# A minibinder against aspartate 1-decarboxylase

An arginine, flanked by a proline and a glycine, sits in a loop of the target, aspartate 1-decarboxylase. The site takes in this loop and nearby surface. None of the binders here has been made or tested, and all structures and binding effects are computed.

Target sequence: MLLTMLKAKLHRATVTQADLDYEGSIAIDRDLLDASGILPNEQVDVLNITNGARFTTYAIEAPRGSKVIGVNGAAARLVQKNDLVIVVTYCQMPAEEARNYAPTVVLLDEGNLIKKAA

Starting minibinder, 64 residues: MRRYSEEMRRIMERLREEMKDMSEEEAEELLAEEIRKHGGDAYAFAVELWQEWREYKRRQREQQ

Computed backbone of the complex, before any changes:
Amino acid sequence: MLLTMLKAKLHRATVTQADLDYEGSIAIDRDLLDASGILPNEQVDVLNITNGARFTTYAIEAPRGSKVIGVNGAAARLVQKNDLVIVVTYCQMPAEEARNYAPTVVLLDEGNLIKKAA
Amino acid sequence: MRRYSEEMRRIMERLREEMKDMSEEEAEELLAEEIRKHGGDAYAFAVELWQEWREYKRRQREQQ
């Protein structure tokens, strides 16, 4: 039996940009992609803590150190600069593997700096 | 599709020329700096330039 499990989460990411004119995606600083294990073109769900909106898109790379969380395309209507969001991905795995599996959770501080886990 | 101001267009043209011979690390650092310094609309063109440059370099590797 395959279960759908939380794979990765960027928790309380600050939206740095919303761009209606770019193709639908979410641009994410490569350092944050590396820390979370989210891959380019991977499907992600974005949950807007600030306004309650939720949408699905896919990740693209932004330069390392840029601290970018940029929502592009039609989804840009669902965010404003400085909104707080949660970016999540899911994976499928056998139930046996799932019992010992832990997702990768990246907690973010102000400025999209990686926060140490408490 | 995206329209940039005349000032932003000049910055983009300068960056394209400066970046064409850079390593990936150098180009990435340059664009990250531009995003940090300018904020606002600078994110849009910097992300666009980054994707454009990455694609250009990817095609070069594939031709070898």

Each candidate is built on the current lead, the best design so far. At first this is the starting binder, which has no reliably predicted position on the target.

## Binder helices 2 and 3

Candidate 1, with Ile35 to Val in helix 2 and Tyr43 to Leu in helix 3, is predicted to be a comparable hit to the current lead. Both side chains shrink but stay hydrophobic. Neither design docks clearly enough to assign contacts, and the swaps are dropped.

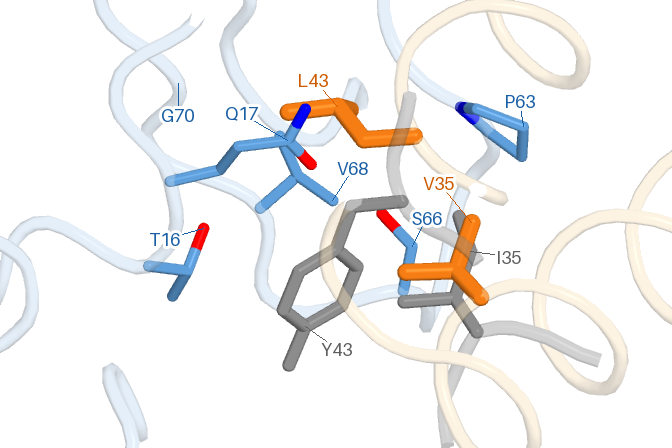
Tyr43 to Leu and Ile35 to Val, with old side chains gray, new ones orange, and target residues including Gln17, Pro63 and Val68 blue. In every panel, a dashed line is a polar contact in that particular model; the text follows the consensus of the predictions, so the two can differ.

Candidate 2, Ala44 to His, leaves predicted binding about where it is. A larger, polar ring on helix 3 brings no clearer placement, so alanine stays.

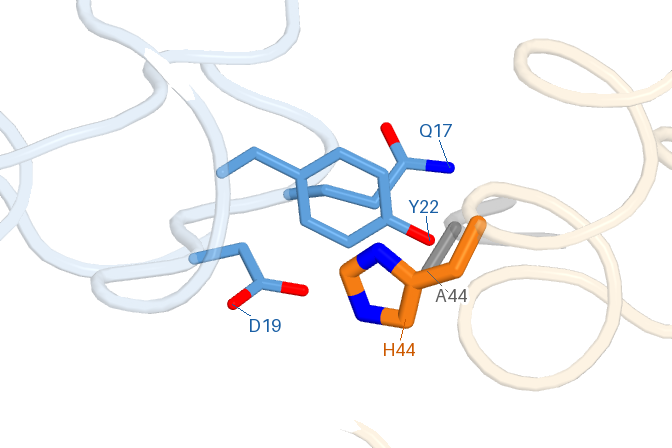
Ala44 to His, with target Gln17, Asp19 and Tyr22.

Between the current lead and candidate 3, with Leu31 to Lys and Arg54 to Asn, the better predicted binder is the lead. Helix 2 trades a hydrophobic residue for a charge, while helix 3 loses a charge. Without a trustworthy complex, contacts cannot explain the decline.

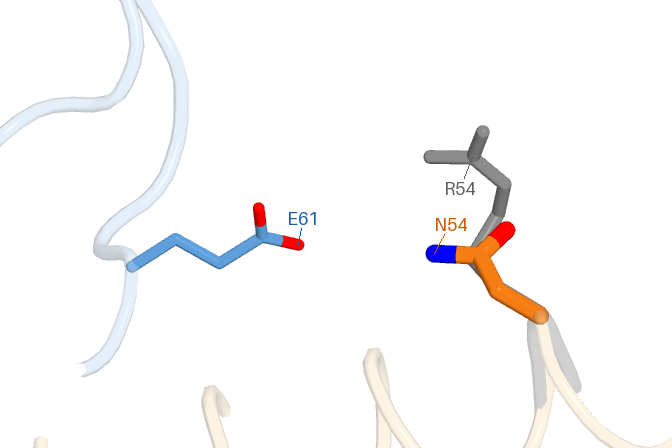
Arg54 to Asn, with target Glu61 and the old binder laid onto the new pose.

If the binder acquires Ser23 to Thr and Arg36 to Ala, as in candidate 4, the complex is expected to be about as stable as before. These swaps, in a loop and helix 2 respectively, leave the docking unresolved and are not kept.

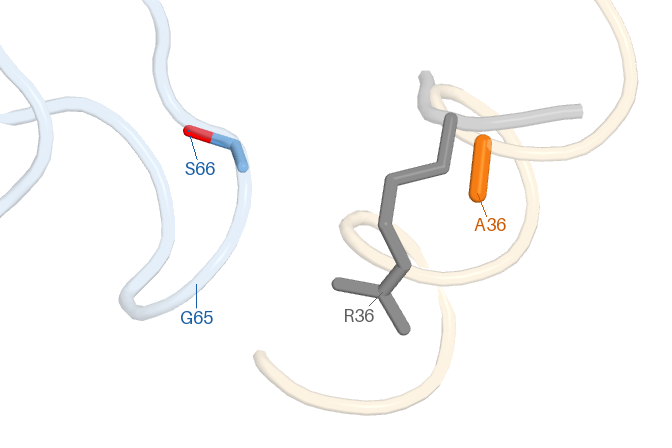
Arg36 to Ala, with target Gly65 and Ser66.

Under Tyr43 to Ile, candidate 5, predicted affinity hardly moves. This aliphatic replacement for the ring also leaves the binder's position uncertain.

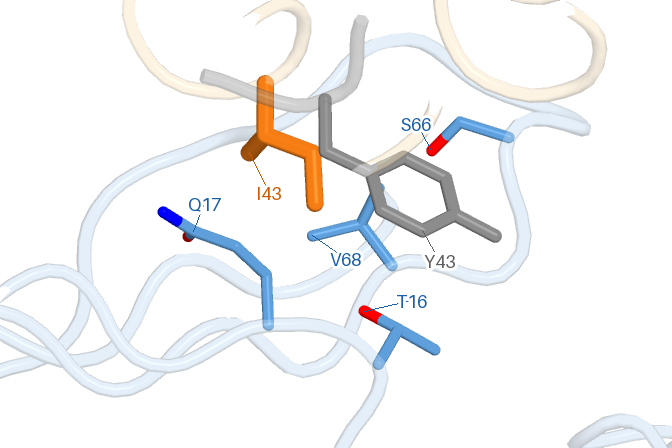
Tyr43 to Ile, with target Thr16, Gln17, Ser66 and Val68.

In candidate 6, Ala44 to Thr is predicted to leave the binder holding the target more tightly. A defined complex now appears, in which Thr44 on helix 3 just grazes target Gln17. Its small hydroxyl-bearing side chain may suit this polar patch, though so faint a contact hardly explains the gain. This becomes the current lead.

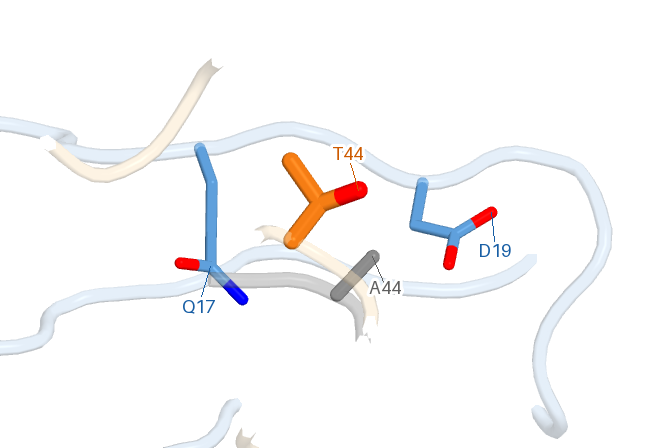
Ala44 to Thr, with target Gln17 and Asp19.

## Around target Arg30 and Glu61

Candidate 7, with Glu28 to Gly and Arg54 to Lys, is a far stronger predicted hit than the current lead. Glu28 on helix 2 lies against target Arg30, Pro63 and Arg64, forming a salt bridge with Arg30 and a hydrogen bond to the Arg64 backbone. Glycine only brushes Pro63 and Arg64. Binder Lys54, like the arginine, pairs with target Glu61 near the positive charge of target Arg30.

The binder also shifts. Its Glu24 leaves target Arg30 to pair with target Arg64, its Tyr43 reaches target Ala27, and its Ile35 leaves target Pro63 and Ser66. Removing a side chain may allow a better overall fit, though this candidate alone cannot separate the swaps. Both carry forward into the new lead.

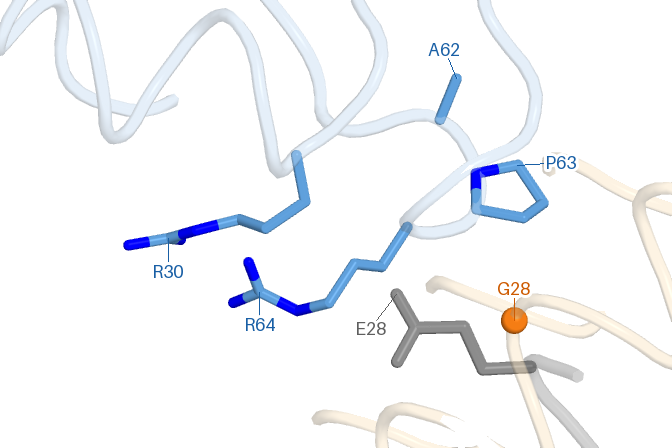
Glu28 to Gly, with target Arg30, Ala62, Pro63 and Arg64.

Candidate 8, Gln51 to His on helix 3, makes little difference to modelled binding. Both side chains hydrogen-bond to the backbone of target Glu61, which may be why they are interchangeable. The ring's added packing there brings no clear benefit, and glutamine stays.

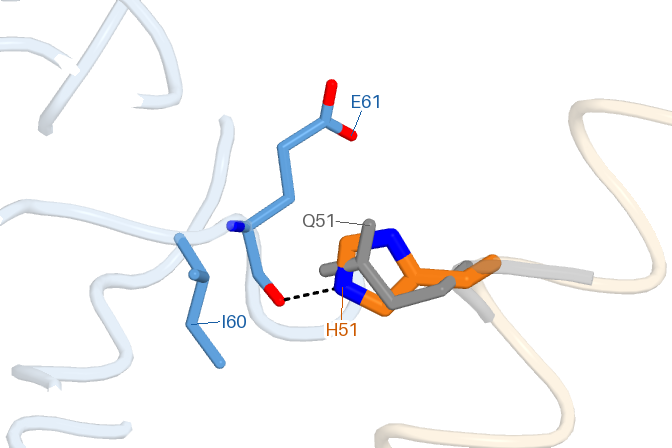
Gln51 to His, with target Ile60 and Glu61.

## The target's strands and neighboring loops

Between the current lead and candidate 9, with Ala32 to Val and Tyr43 to Ile, the lead is by far the better predicted binder. On helix 2, Val32 touches target Gly65 as well as alanine's partner, Ser66. Binder Tyr43 spans target Gln17, Ala27, Val68 and Gly70 and hydrogen-bonds to Asn72, whereas isoleucine reaches only Thr16, Gln17 and Val68.

The binder moves, breaking the salt bridges from its Arg2 to target Asp19 and from its Glu24 to target Arg64. Glu24 ends up near the like charge of target Glu61. These changes plausibly explain the loss, but neither swap can be singled out.

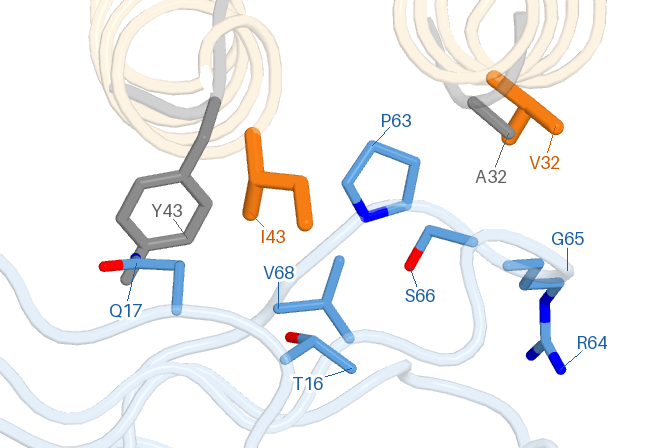
Tyr43 to Ile and Ala32 to Val, with target residues including Gln17, Gly65, Ser66 and Val68.

If the binder takes on Met1 to Ser and Tyr43 to Glu, as in candidate 10, the modelled complex is about as stable as before. Position 1 makes no lasting target contact either way. Glu43 gives up the ring's reach but rests against target Thr16, Gln17 and Val68, hydrogen-bonding to Thr16.

New hydrogen bonds also link the binder's Gly40 backbone to target Gln17, and its Thr44 to target Gln17 and Asp19. They may offset the lost packing, including that of binder Val47 and Glu48 against target Tyr22. The lead stands.

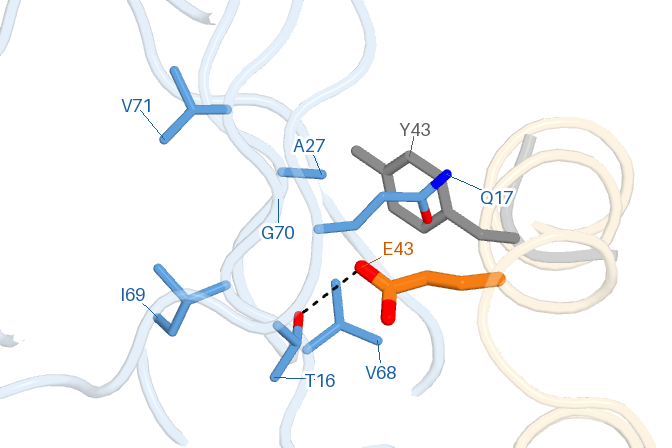
Tyr43 to Glu, with target residues including Thr16, Gln17, Ala27 and Val68.

Under Val47 to His, candidate 11, predicted affinity falls steeply. Valine on helix 3 sits against target Tyr22, but with histidine the binder has no dependable placement at all. The larger, polar ring probably fits poorly where a compact hydrophobic group sat.

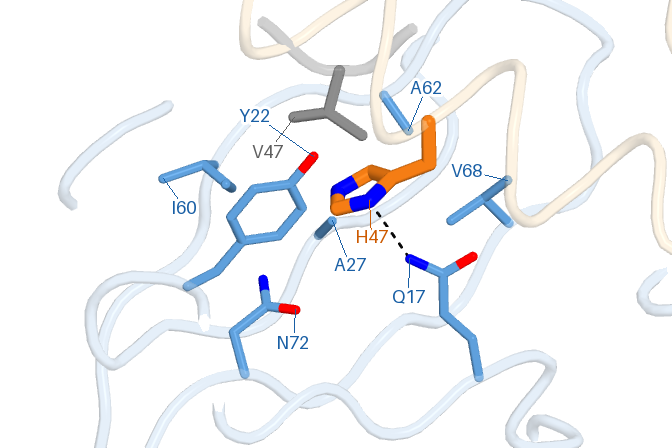
Val47 to His, with target residues including Tyr22, Ala27 and Ile60.

In candidate 12, Ala32 to Tyr is expected to leave the binder attached far less tightly. Both residues touch target Ser66. Elsewhere, binder Tyr43 loses target Ala27, while binder Thr44 gains a hydrogen bond to target Asp19. The bulky ring may disturb the fit against the loop, although these modest contact changes do not explain so large a loss.

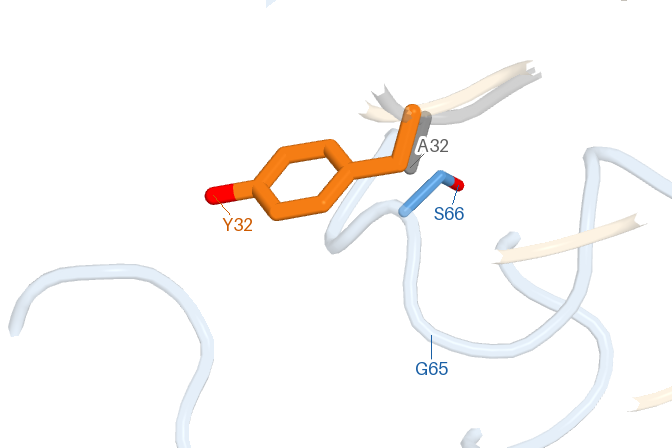
Ala32 to Tyr, with target Gly65 and Ser66.

## Charged and polar contacts

Candidate 13, with Glu24 to Gln, is a far weaker predicted hit than the current lead. Glutamate on helix 2 lies along target Arg64 and forms a salt bridge with it, whereas glutamine offers only a hydrogen bond. Their sizes are similar, which points to the lost charge as the cause.

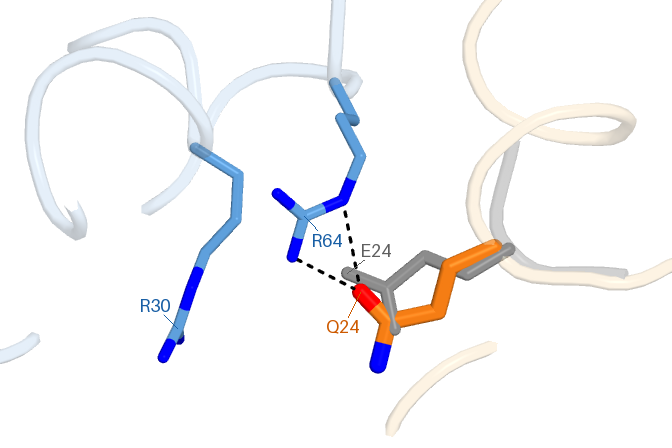
Glu24 to Gln, with target Arg30 and Arg64.

Candidate 14, Lys54 to Arg, is worth a look because this reversal barely moves predicted binding. Either residue pairs with target Glu61 near target Arg30. Binder Trp50 gains contact with that arginine, while binder Val47 loses target Tyr22. Lysine stays, but the result suggests that Gly28 supplies the gain in candidate 7.

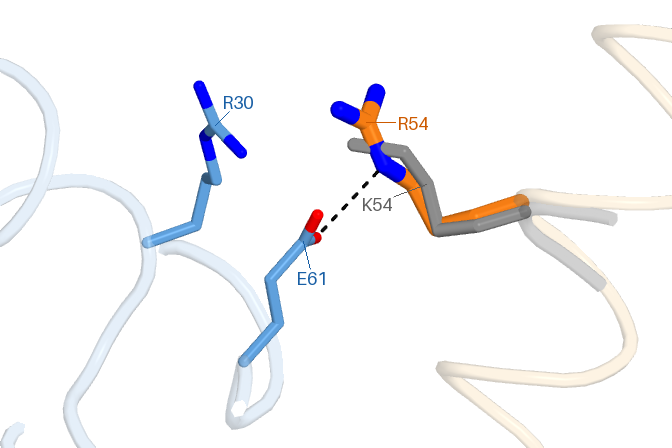
Lys54 to Arg, with target Arg30 and Glu61.

Between the current lead and candidate 15, Glu48 to Leu, neither is clearly the better predicted binder. Glutamate on helix 3 rests against target Tyr22, while leucine scarcely reaches it. That contact appears to contribute little, and the lead is unchanged.

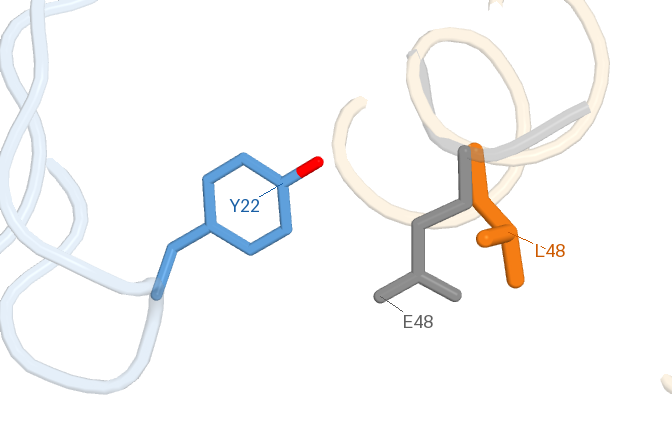
Glu48 to Leu, with target Tyr22.

If the binder acquires Ala32 to Thr and Glu48 to Ser, as in candidate 16, the complex is predicted to be about equally stable. Thr32 keeps contact with target Ser66 and hydrogen-bonds to its backbone. Ser48 trades packing against target Tyr22 for a hydrogen bond, and binder Val47 reaches target Ala27. New hydrogen bonds may merely replace those made with water. Neither swap is kept.

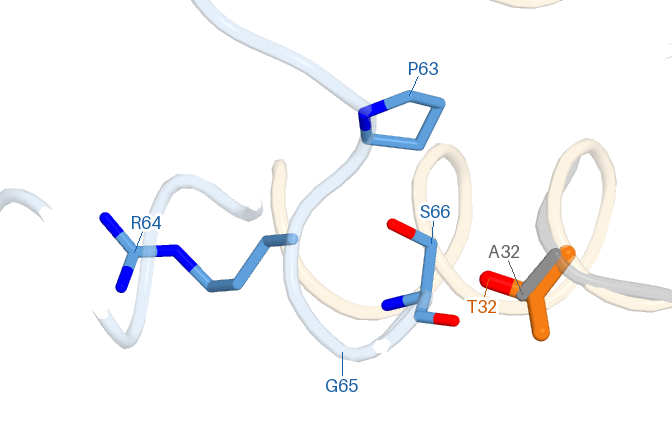
Ala32 to Thr, with target Pro63, Arg64, Gly65 and Ser66.

Under Glu24 to Val, candidate 17, computed affinity drops sharply. Valine loses the salt bridge and only skims target Arg30 and Arg64. Added contacts from binder Thr44 to target Asp19 and binder Lys54 to target Glu61 do not compensate. As with glutamine, the missing negative charge is the likely reason.

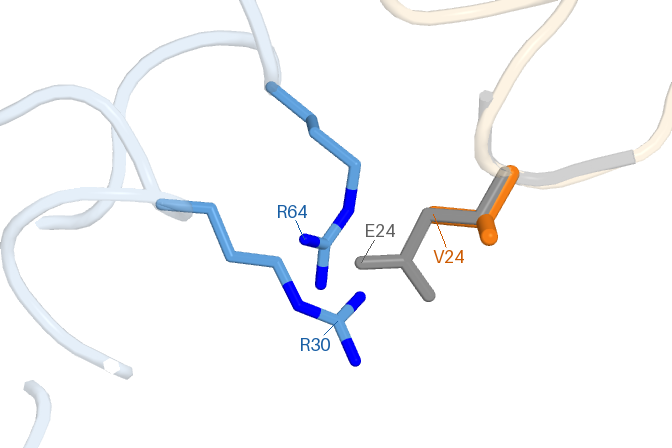
Glu24 to Val, with target Arg30 and Arg64.

## The whole interface

The best design is candidate 7, which carries Glu28 to Gly, Ala44 to Thr and Arg54 to Lys. It is predicted to bind far better than the start, with a confidently modelled interface.

Final sequence: MRRYSEEMRRIMERLREEMKDMSEEEAGELLAEEIRKHGGDAYTFAVELWQEWKEYKRRQREQQ

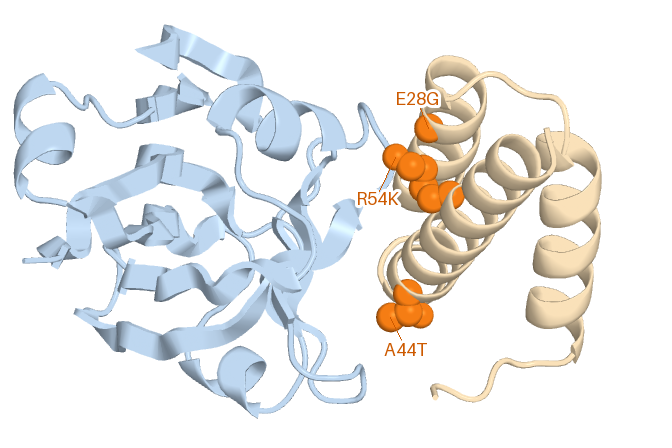
The final complex, with the target pale blue, the binder pale orange, and side chains that differ from the start as orange spheres.

The predictions favor a binder with a negative charge at position 24 facing target Arg64, glycine at 28 beside the same loop, threonine at 44 against target Asp19 and Tyr22, and a compact hydrophobic residue at 47. Position 32 suits alanine and appears to tolerate threonine.

The modelled interface also includes binder Trp50 along target Glu61 to Arg64, binder Leu31 on target Pro63, and binder Arg2 paired with target Asp19, though none is varied alone. Binder Tyr43 covers the strands, yet glutamate there appears workable. Positions 48, 51 and 54 accept the alternatives tried on this lead.

The predictions argue against neutralizing binder position 24, placing a bulky ring at 32 or 47, or combining Val32 with Ile43.